# Editing an antibody against ThiS

Our target was the sulfur carrier protein ThiS from Buchnera aphidicola.

Target sequence: MIKIWVNDSQIKLNIPYSISNLIDTLKLDINGIAFAVNSTVISDSNWINNFLKDGDKIVVFHAINGG

Starting antibody Fv, numbered sequentially along each chain: VH: QVQLQQWGAGLLKPSETLSLTCAVYGGSVNSGYLSWIRQPPGKGLEWIGEIYRSTITNYNPSLKSRVTISVDTSKNQFSLKLSSVTAADTAVYYCARRNYGLGPYDFDNWGQGTLVTVSS VL: DVVMTQSPLSLPVTPGEPASISCRSSQSLLNDVDLSLLDWYLQKPGQSPQLLIYLASYRASGVPDRFSGSGSGTDFTLKISRVEAEDVGVYYCMQTYHLPYTFGQGTKVEIK

Predicted complex (target, then binder):
Amino acid sequence: MIKIWVNDSQIKLNIPYSISNLIDTLKLDINGIAFAVNSTVISDSNWINNFLKDGDKIVVFHAINGG
Amino acid sequence: QVQLQQWGAGLLKPSETLSLTCAVYGGSVNSGYLSWIRQPPGKGLEWIGEIYRSTITNYNPSLKSRVTISVDTSKNQFSLKLSSVTAADTAVYYCARRNYGLGPYDFDNWGQGTLVTVSS
Amino acid sequence: DVVMTQSPLSLPVTPGEPASISCRSSQSLLNDVDLSLLDWYLQKPGQSPQLLIYLASYRASGVPDRFSGSGSGTDFTLKISRVEAEDVGVYYCMQTYHLPYTFGQGTKVEIK
């Protein structure tokens, strides 16, 4: 069990847990979204390979047009 | 639990396009990563590529110019197209679904395999 | 591409005895949270591959506890504590950290 923050909301998760798992759990529409984990933007080719750890701060934002 | 069933033409001539379809039962094509893997007869496994949420694709660079993986969400199916085949493309082709962290993670959901033979 | 090297390539076993298979990666599979993205599969004769172990040491659902995985970074081991007749087939390691994902050559386990 780990605790993470998604846009200032706390979520409890069982490890192992990736960004792609988070997308599926939160049922996010992935059109134009991006993720930063502890201020580092994570490429969509690496969402399945990026595993979360206790205390991770995740920011979900829209990055339309490379943004 | 989740099951994958696949089908497609098993005999091709050189230069034709390989086309296989995989249906997902007990789960959604919009959950997890959907993959194709192949195995030449008597040989090891080669990852072809994957698709996530119908749009995010990763292809093996050795095949990238010839490969398209796509999803039909209305039928809960995904497909592989491999253009310009040669005898080197003869293999058993598997579809698979990988889903980290929400249960049994990995390729635990594999199709039954389809032998595709490309004549010389 | 990351090269995955298995040894032995052929492993005759006697039922009830232990078995061990090695897998080495040409690049580290260890990520920033100390997980190694290395999976083990068994392909039984005439069947599709099935997952045994993921992230180097986690048993997949329904896999007997006689199967265990260990190792980190570049060197990994699959162990079967007591081989049963149903364990015959070809075992593959697979790395899922570096694109393109790659498999080992396979280790054929058979009853002698």

Every structure and binding effect described here was predicted by computation, and none is an experimental finding.

## The heavy chain's aromatic residues

Let's begin with heavy Y33W, in CDR-H1. The starting antibody had no reliable pose, so we cannot say what the tyrosine touched. The predicted effect was positive, and this design became the incumbent, the one to beat. The tryptophan hydrogen-bonded to the target's S20 and packed against S20, W47 and I48. Its broad ring probably suited that largely hydrophobic patch, while its NH offered a polar anchor.

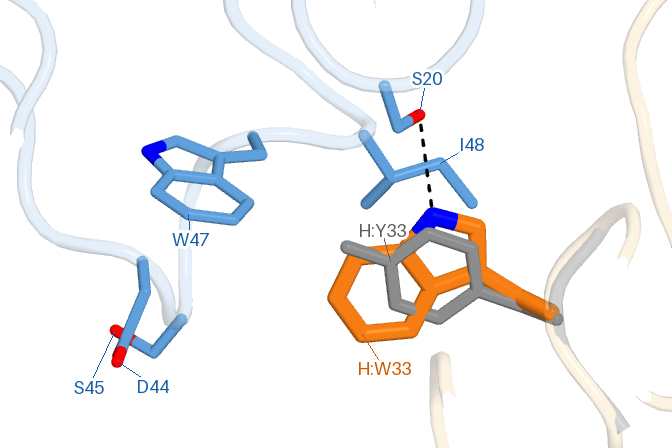
Heavy Y33W near target S20, W47 and I48, with the old side chain gray, the new one orange and target residues blue. Dashes in these pictures mark polar contacts in a single prediction; the text follows the consensus of the predictions, so the two can differ.

The next design paired heavy Y52T with heavy Y100T. Heavy Y52, in CDR-H2, had hydrogen-bonded to the target's D24 and S20 backbone, and lay against S20, I23, D24 and W47. Heavy Y100, in CDR-H3, had rested on I48. Here the predicted effect was strongly negative. No dependable pose remained, perhaps because threonine lacks the reach and surface of a ring, though this design could not tell us which loss mattered more.

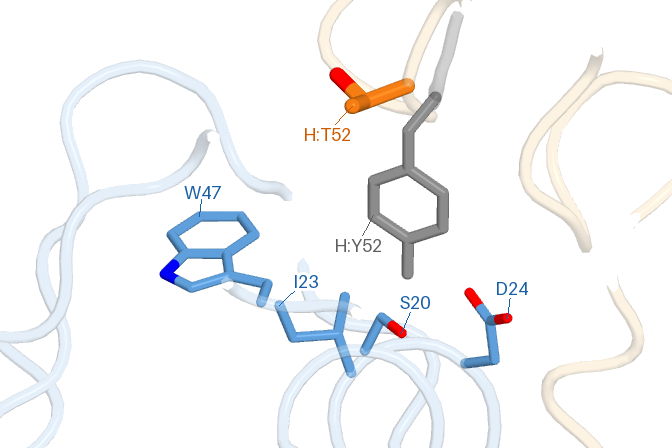
Heavy Y52T overlaid on the earlier pose, beside target S20, I23, D24 and W47.

## The light chain around F51

Over in CDR-L1, light D32R replaced an aspartate that had no consistent contact with the target. Its predicted effect was positive, giving us a new incumbent. The arginine formed a salt bridge with the target's D56 and a hydrogen bond to the F51 backbone. Those gains apparently outweighed the like charge of nearby K53, and the loss of packing between heavy L102 and target P16.

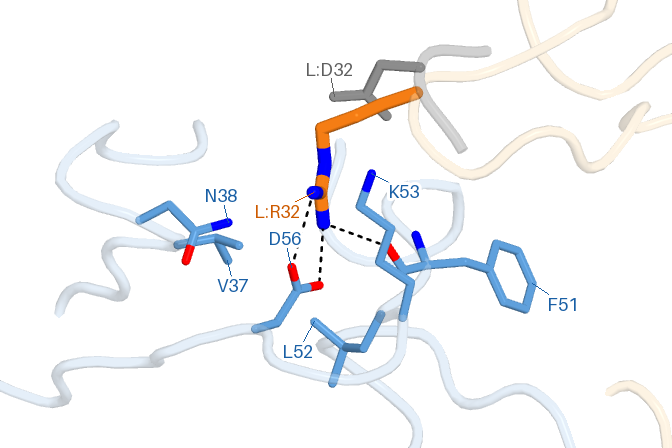
Light D32R with target F51, K53 and D56.

What about a tyrosine there? Light R32Y replaced the arginine that had linked D56 and the F51 backbone. The predicted effect came out negative, so arginine stayed. The tyrosine packed against K53 and hydrogen-bonded to D56, but a neutral hydroxyl was probably a poor substitute for both a salt bridge and a backbone bond.

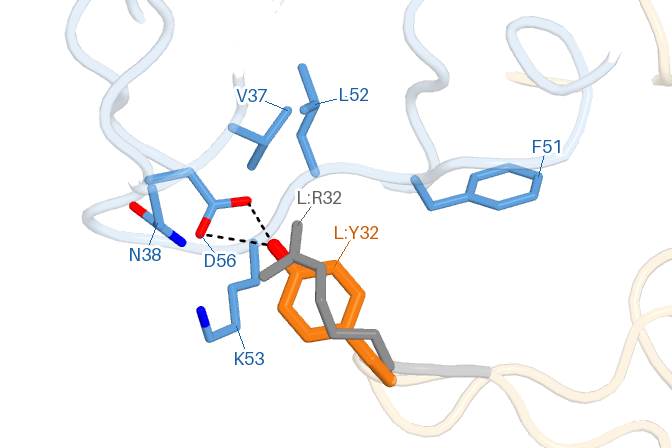
Light R32Y with target F51, K53 and D56.

Then came light L55W together with light L99F. The leucine at 55, in CDR-L2, had packed on the target's P16 and F51, while the one at 99, in CDR-L3, had no regular partner. The pair had a positive predicted effect, and both edits entered the incumbent. Light W55 covered the same two residues, and light F99 grazed S45, N46, I48 and N49. Light R32 gained packing on K53, while three contacts went: heavy N99 with N21, light L37 with N49, and light Y58 with P16. A larger ring plausibly suited proline and phenylalanine, but we cannot credit either edit alone.

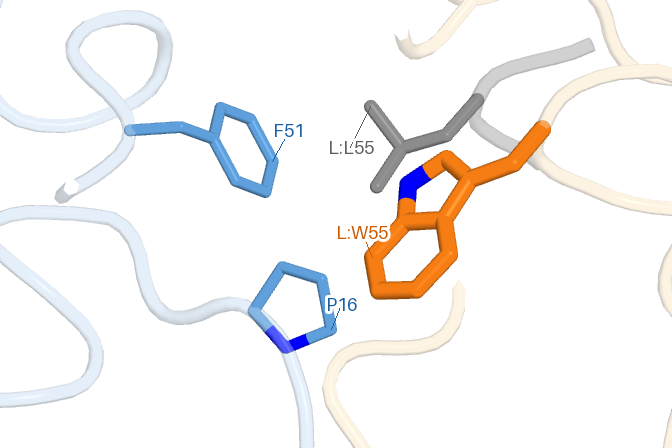
Light L55W beside target P16 and F51.

## The heavy chain from S20 to I48

Back on the heavy chain, one design combined W33I and G103D. The tryptophan had held the target's S20, W47 and I48, and the CDR-H3 glycine had just brushed I15. Their joint predicted effect was negative. Heavy I33 kept only the I48 packing, heavy D103 found no lasting partner, and heavy Y52 picked up contact with I48. Losing the ring and its hydrogen bond was a likely cause, although the added charge may have contributed.

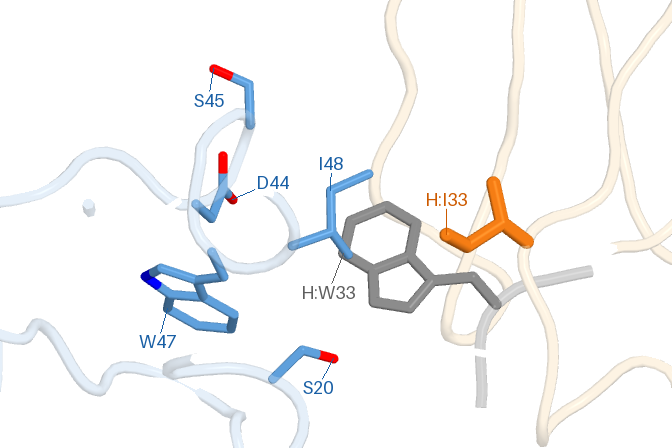
Heavy W33I with target S20, W47 and I48.

Heavy N58Q added one methylene to a CDR-H2 side chain that had hydrogen-bonded to the backbone of target S45. For this edit, the predicted effect was negative. The glutamine only skimmed S45, and new packing between heavy N99 and target I48 did not compensate. Hydrogen bonds are particular about geometry, and the longer amide probably overshot.

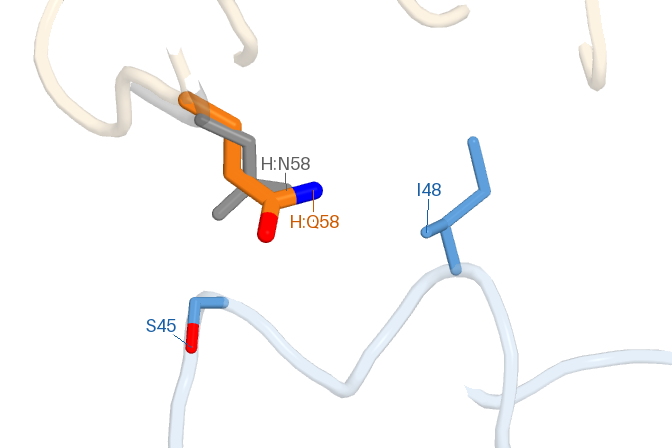
Heavy N58Q near target S45 and I48.

## The heavy chain around D24

Now consider heavy Y52N on its own. The tyrosine had been packing on the target's S20, D24 and W47, with hydrogen bonds to D24 and the S20 backbone. The result was a strongly negative predicted effect. The model could no longer place the antibody with confidence. Asparagine can make hydrogen bonds, but it presumably could neither span these partners nor supply the packing.

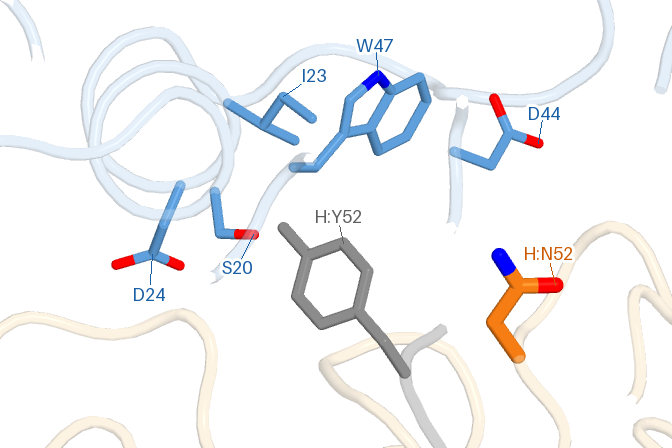
Heavy Y52N among target S20, D24 and W47.

Next door, heavy R53E reversed a charge. The arginine had made a salt bridge with the target's D24, bonded to the L28 backbone and leaned on I30. The predicted effect was steeply negative. The glutamate still reached I30, but it set a negative charge beside D24, and the backbone of heavy G32 lost its own bond to that aspartate. Repulsion in place of attraction was the likely explanation.

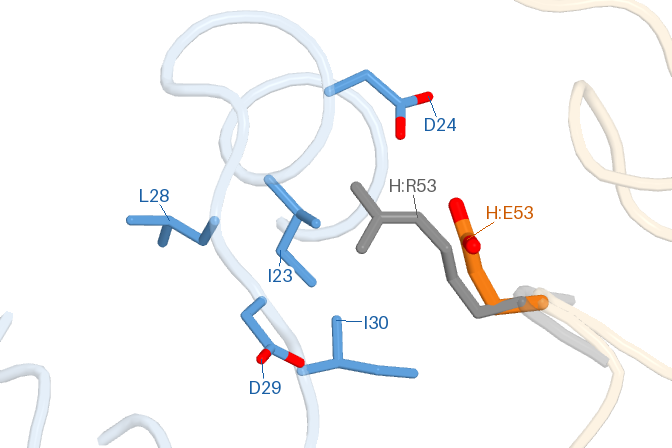
Heavy R53E with target D24, L28 and I30.

Heavy Y52S kept a hydroxyl but removed the ring that had lain across the target's S20, D24 and W47. This edit's predicted effect was also strongly negative, and no credible pose emerged. Taken with threonine and asparagine, serine suggested that a small polar group was not enough: the position seemed to need tyrosine's length and flat surface.

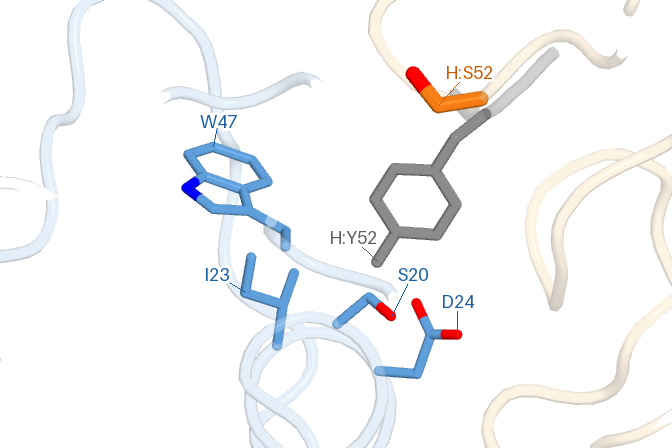
Heavy Y52S overlaid on the earlier pose, near target S20, D24 and W47.

## The rim of the interface

In CDR-H3, heavy G101F and P104F introduced two rings. The glycine had lightly touched the target's Y17, and the proline had made no stable contact. Together they had a negative predicted effect. Heavy F101 packed against Y17 and N21, while heavy F104 found no steady partner. Notice that the added packing did not explain the result. Replacing glycine and proline may have disturbed the loop's shape.

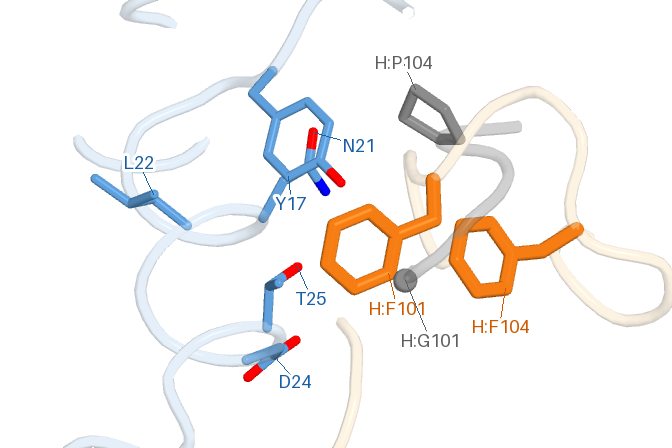
Heavy G101F and P104F, with the old binder overlaid on the new pose, and target Y17, N21 and T25.

In CDR-H1, heavy S31D came with heavy G32V. The serine had sat at the edge of target D24, and the glycine's backbone had hydrogen-bonded to it. The predicted effect of these edits was negative. Heavy D31 still only grazed D24, heavy V32 lost the bond, and heavy Y52 slipped off W47. Valine may have distorted the backbone, or a second acid may have been unwelcome near D24.

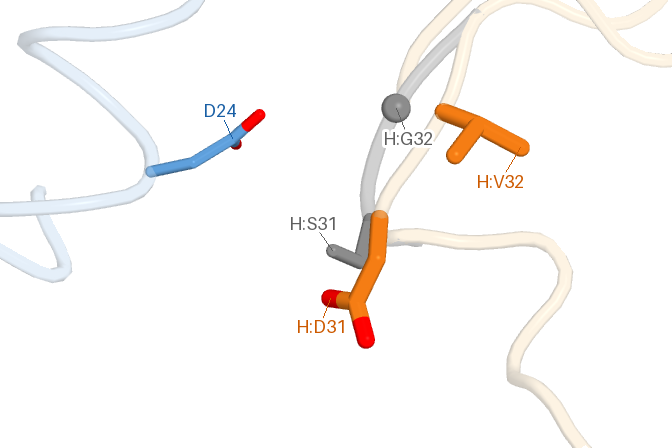
Heavy S31D and G32V beside target D24.

## Charged contacts on both chains

Another design joined heavy R53Y to light R32I. The heavy arginine had engaged the target's D24, L28 and I30, and the light one F51, K53 and D56. The combination produced a strongly negative predicted effect, leaving no trustworthy pose. Neither replacement could form a salt bridge, so two anchors probably went at once, with each edit's share unknown.

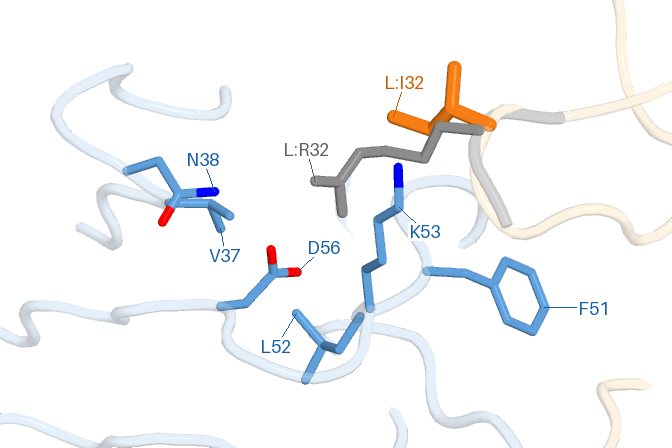
Light R32I overlaid on the earlier pose, near target F51, K53 and D56.

## CDR-H3 near I15 and Y17

Heavy G103F put a ring where glycine had made glancing contact with the target's I15. The predicted effect was essentially neutral, and the incumbent stood. The phenylalanine also just brushed I15, so its bulk apparently found little to do.

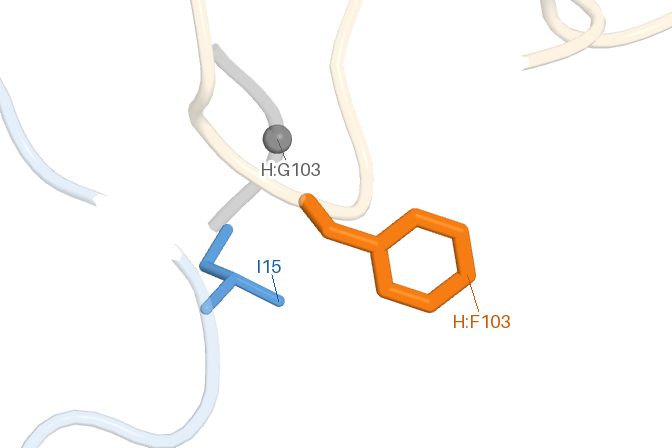
Heavy G103F next to target I15.

Heavy L102G removed a side chain that had been only loosely touching the target's I15 and Y17. The predicted effect proved positive, and the edit was kept. The glycine made faint contact with Y17 and T25. Those contacts hardly explained the gain, though a smaller, more flexible residue may have let the loop settle.

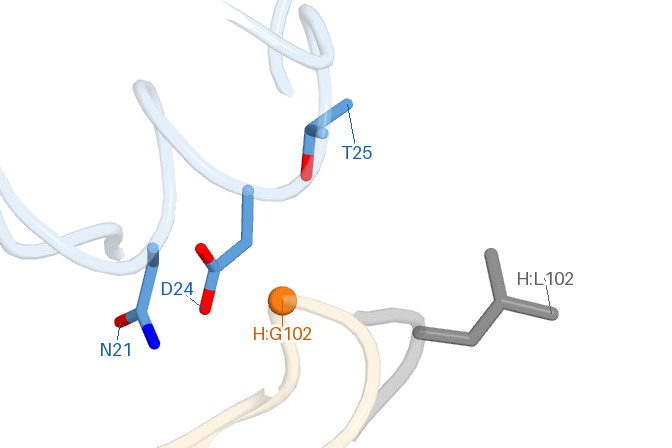
Heavy L102G, with the old binder overlaid on the new pose, near target N21, D24 and T25.

## The interface as a whole

That incumbent was the best design overall, carrying heavy Y33W and L102G with light D32R, L55W and L99F. Relative to the start, the predicted effect was strongly positive, although the modelled interface was only moderately confident.

Final sequence: VH: QVQLQQWGAGLLKPSETLSLTCAVYGGSVNSGWLSWIRQPPGKGLEWIGEIYRSTITNYNPSLKSRVTISVDTSKNQFSLKLSSVTAADTAVYYCARRNYGGGPYDFDNWGQGTLVTVSS VL: DVVMTQSPLSLPVTPGEPASISCRSSQSLLNRVDLSLLDWYLQKPGQSPQLLIYWASYRASGVPDRFSGSGSGTDFTLKISRVEAEDVGVYYCMQTYHFPYTFGQGTKVEIK

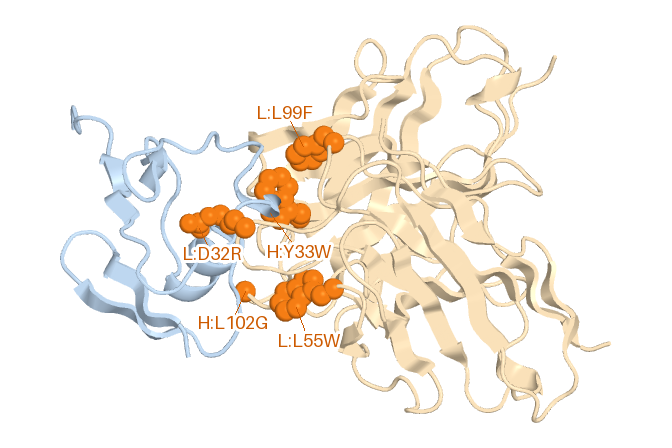
The final complex, with the target pale blue, the binder pale orange and side chains differing from the start as orange spheres.

So what did ThiS want from a binder? The predictions favored large aromatics with hydrogen-bonding groups at heavy 33 and 52, covering the target's S20, D24, W47 and I48. They favored an arginine facing each of two target aspartates: heavy 53 for D24, and light 32 for D56. Heavy N58 suited the S45 backbone, and heavy G32 offered its own backbone to D24. Around the target's P16 and F51, the model preferred hydrophobic cover, supplied by light V33, L35, L37 and W55, with the tryptophan tested only alongside light F99.

The things to avoid, by these predictions, were small polar residues at heavy 52, negative charge facing D24, neutral replacements for the arginines, and a longer amide at heavy 58. Extra bulk at heavy 101 to 104 brought no predicted benefit in the designs tried, and at heavy 102 the predictions favored glycine over leucine.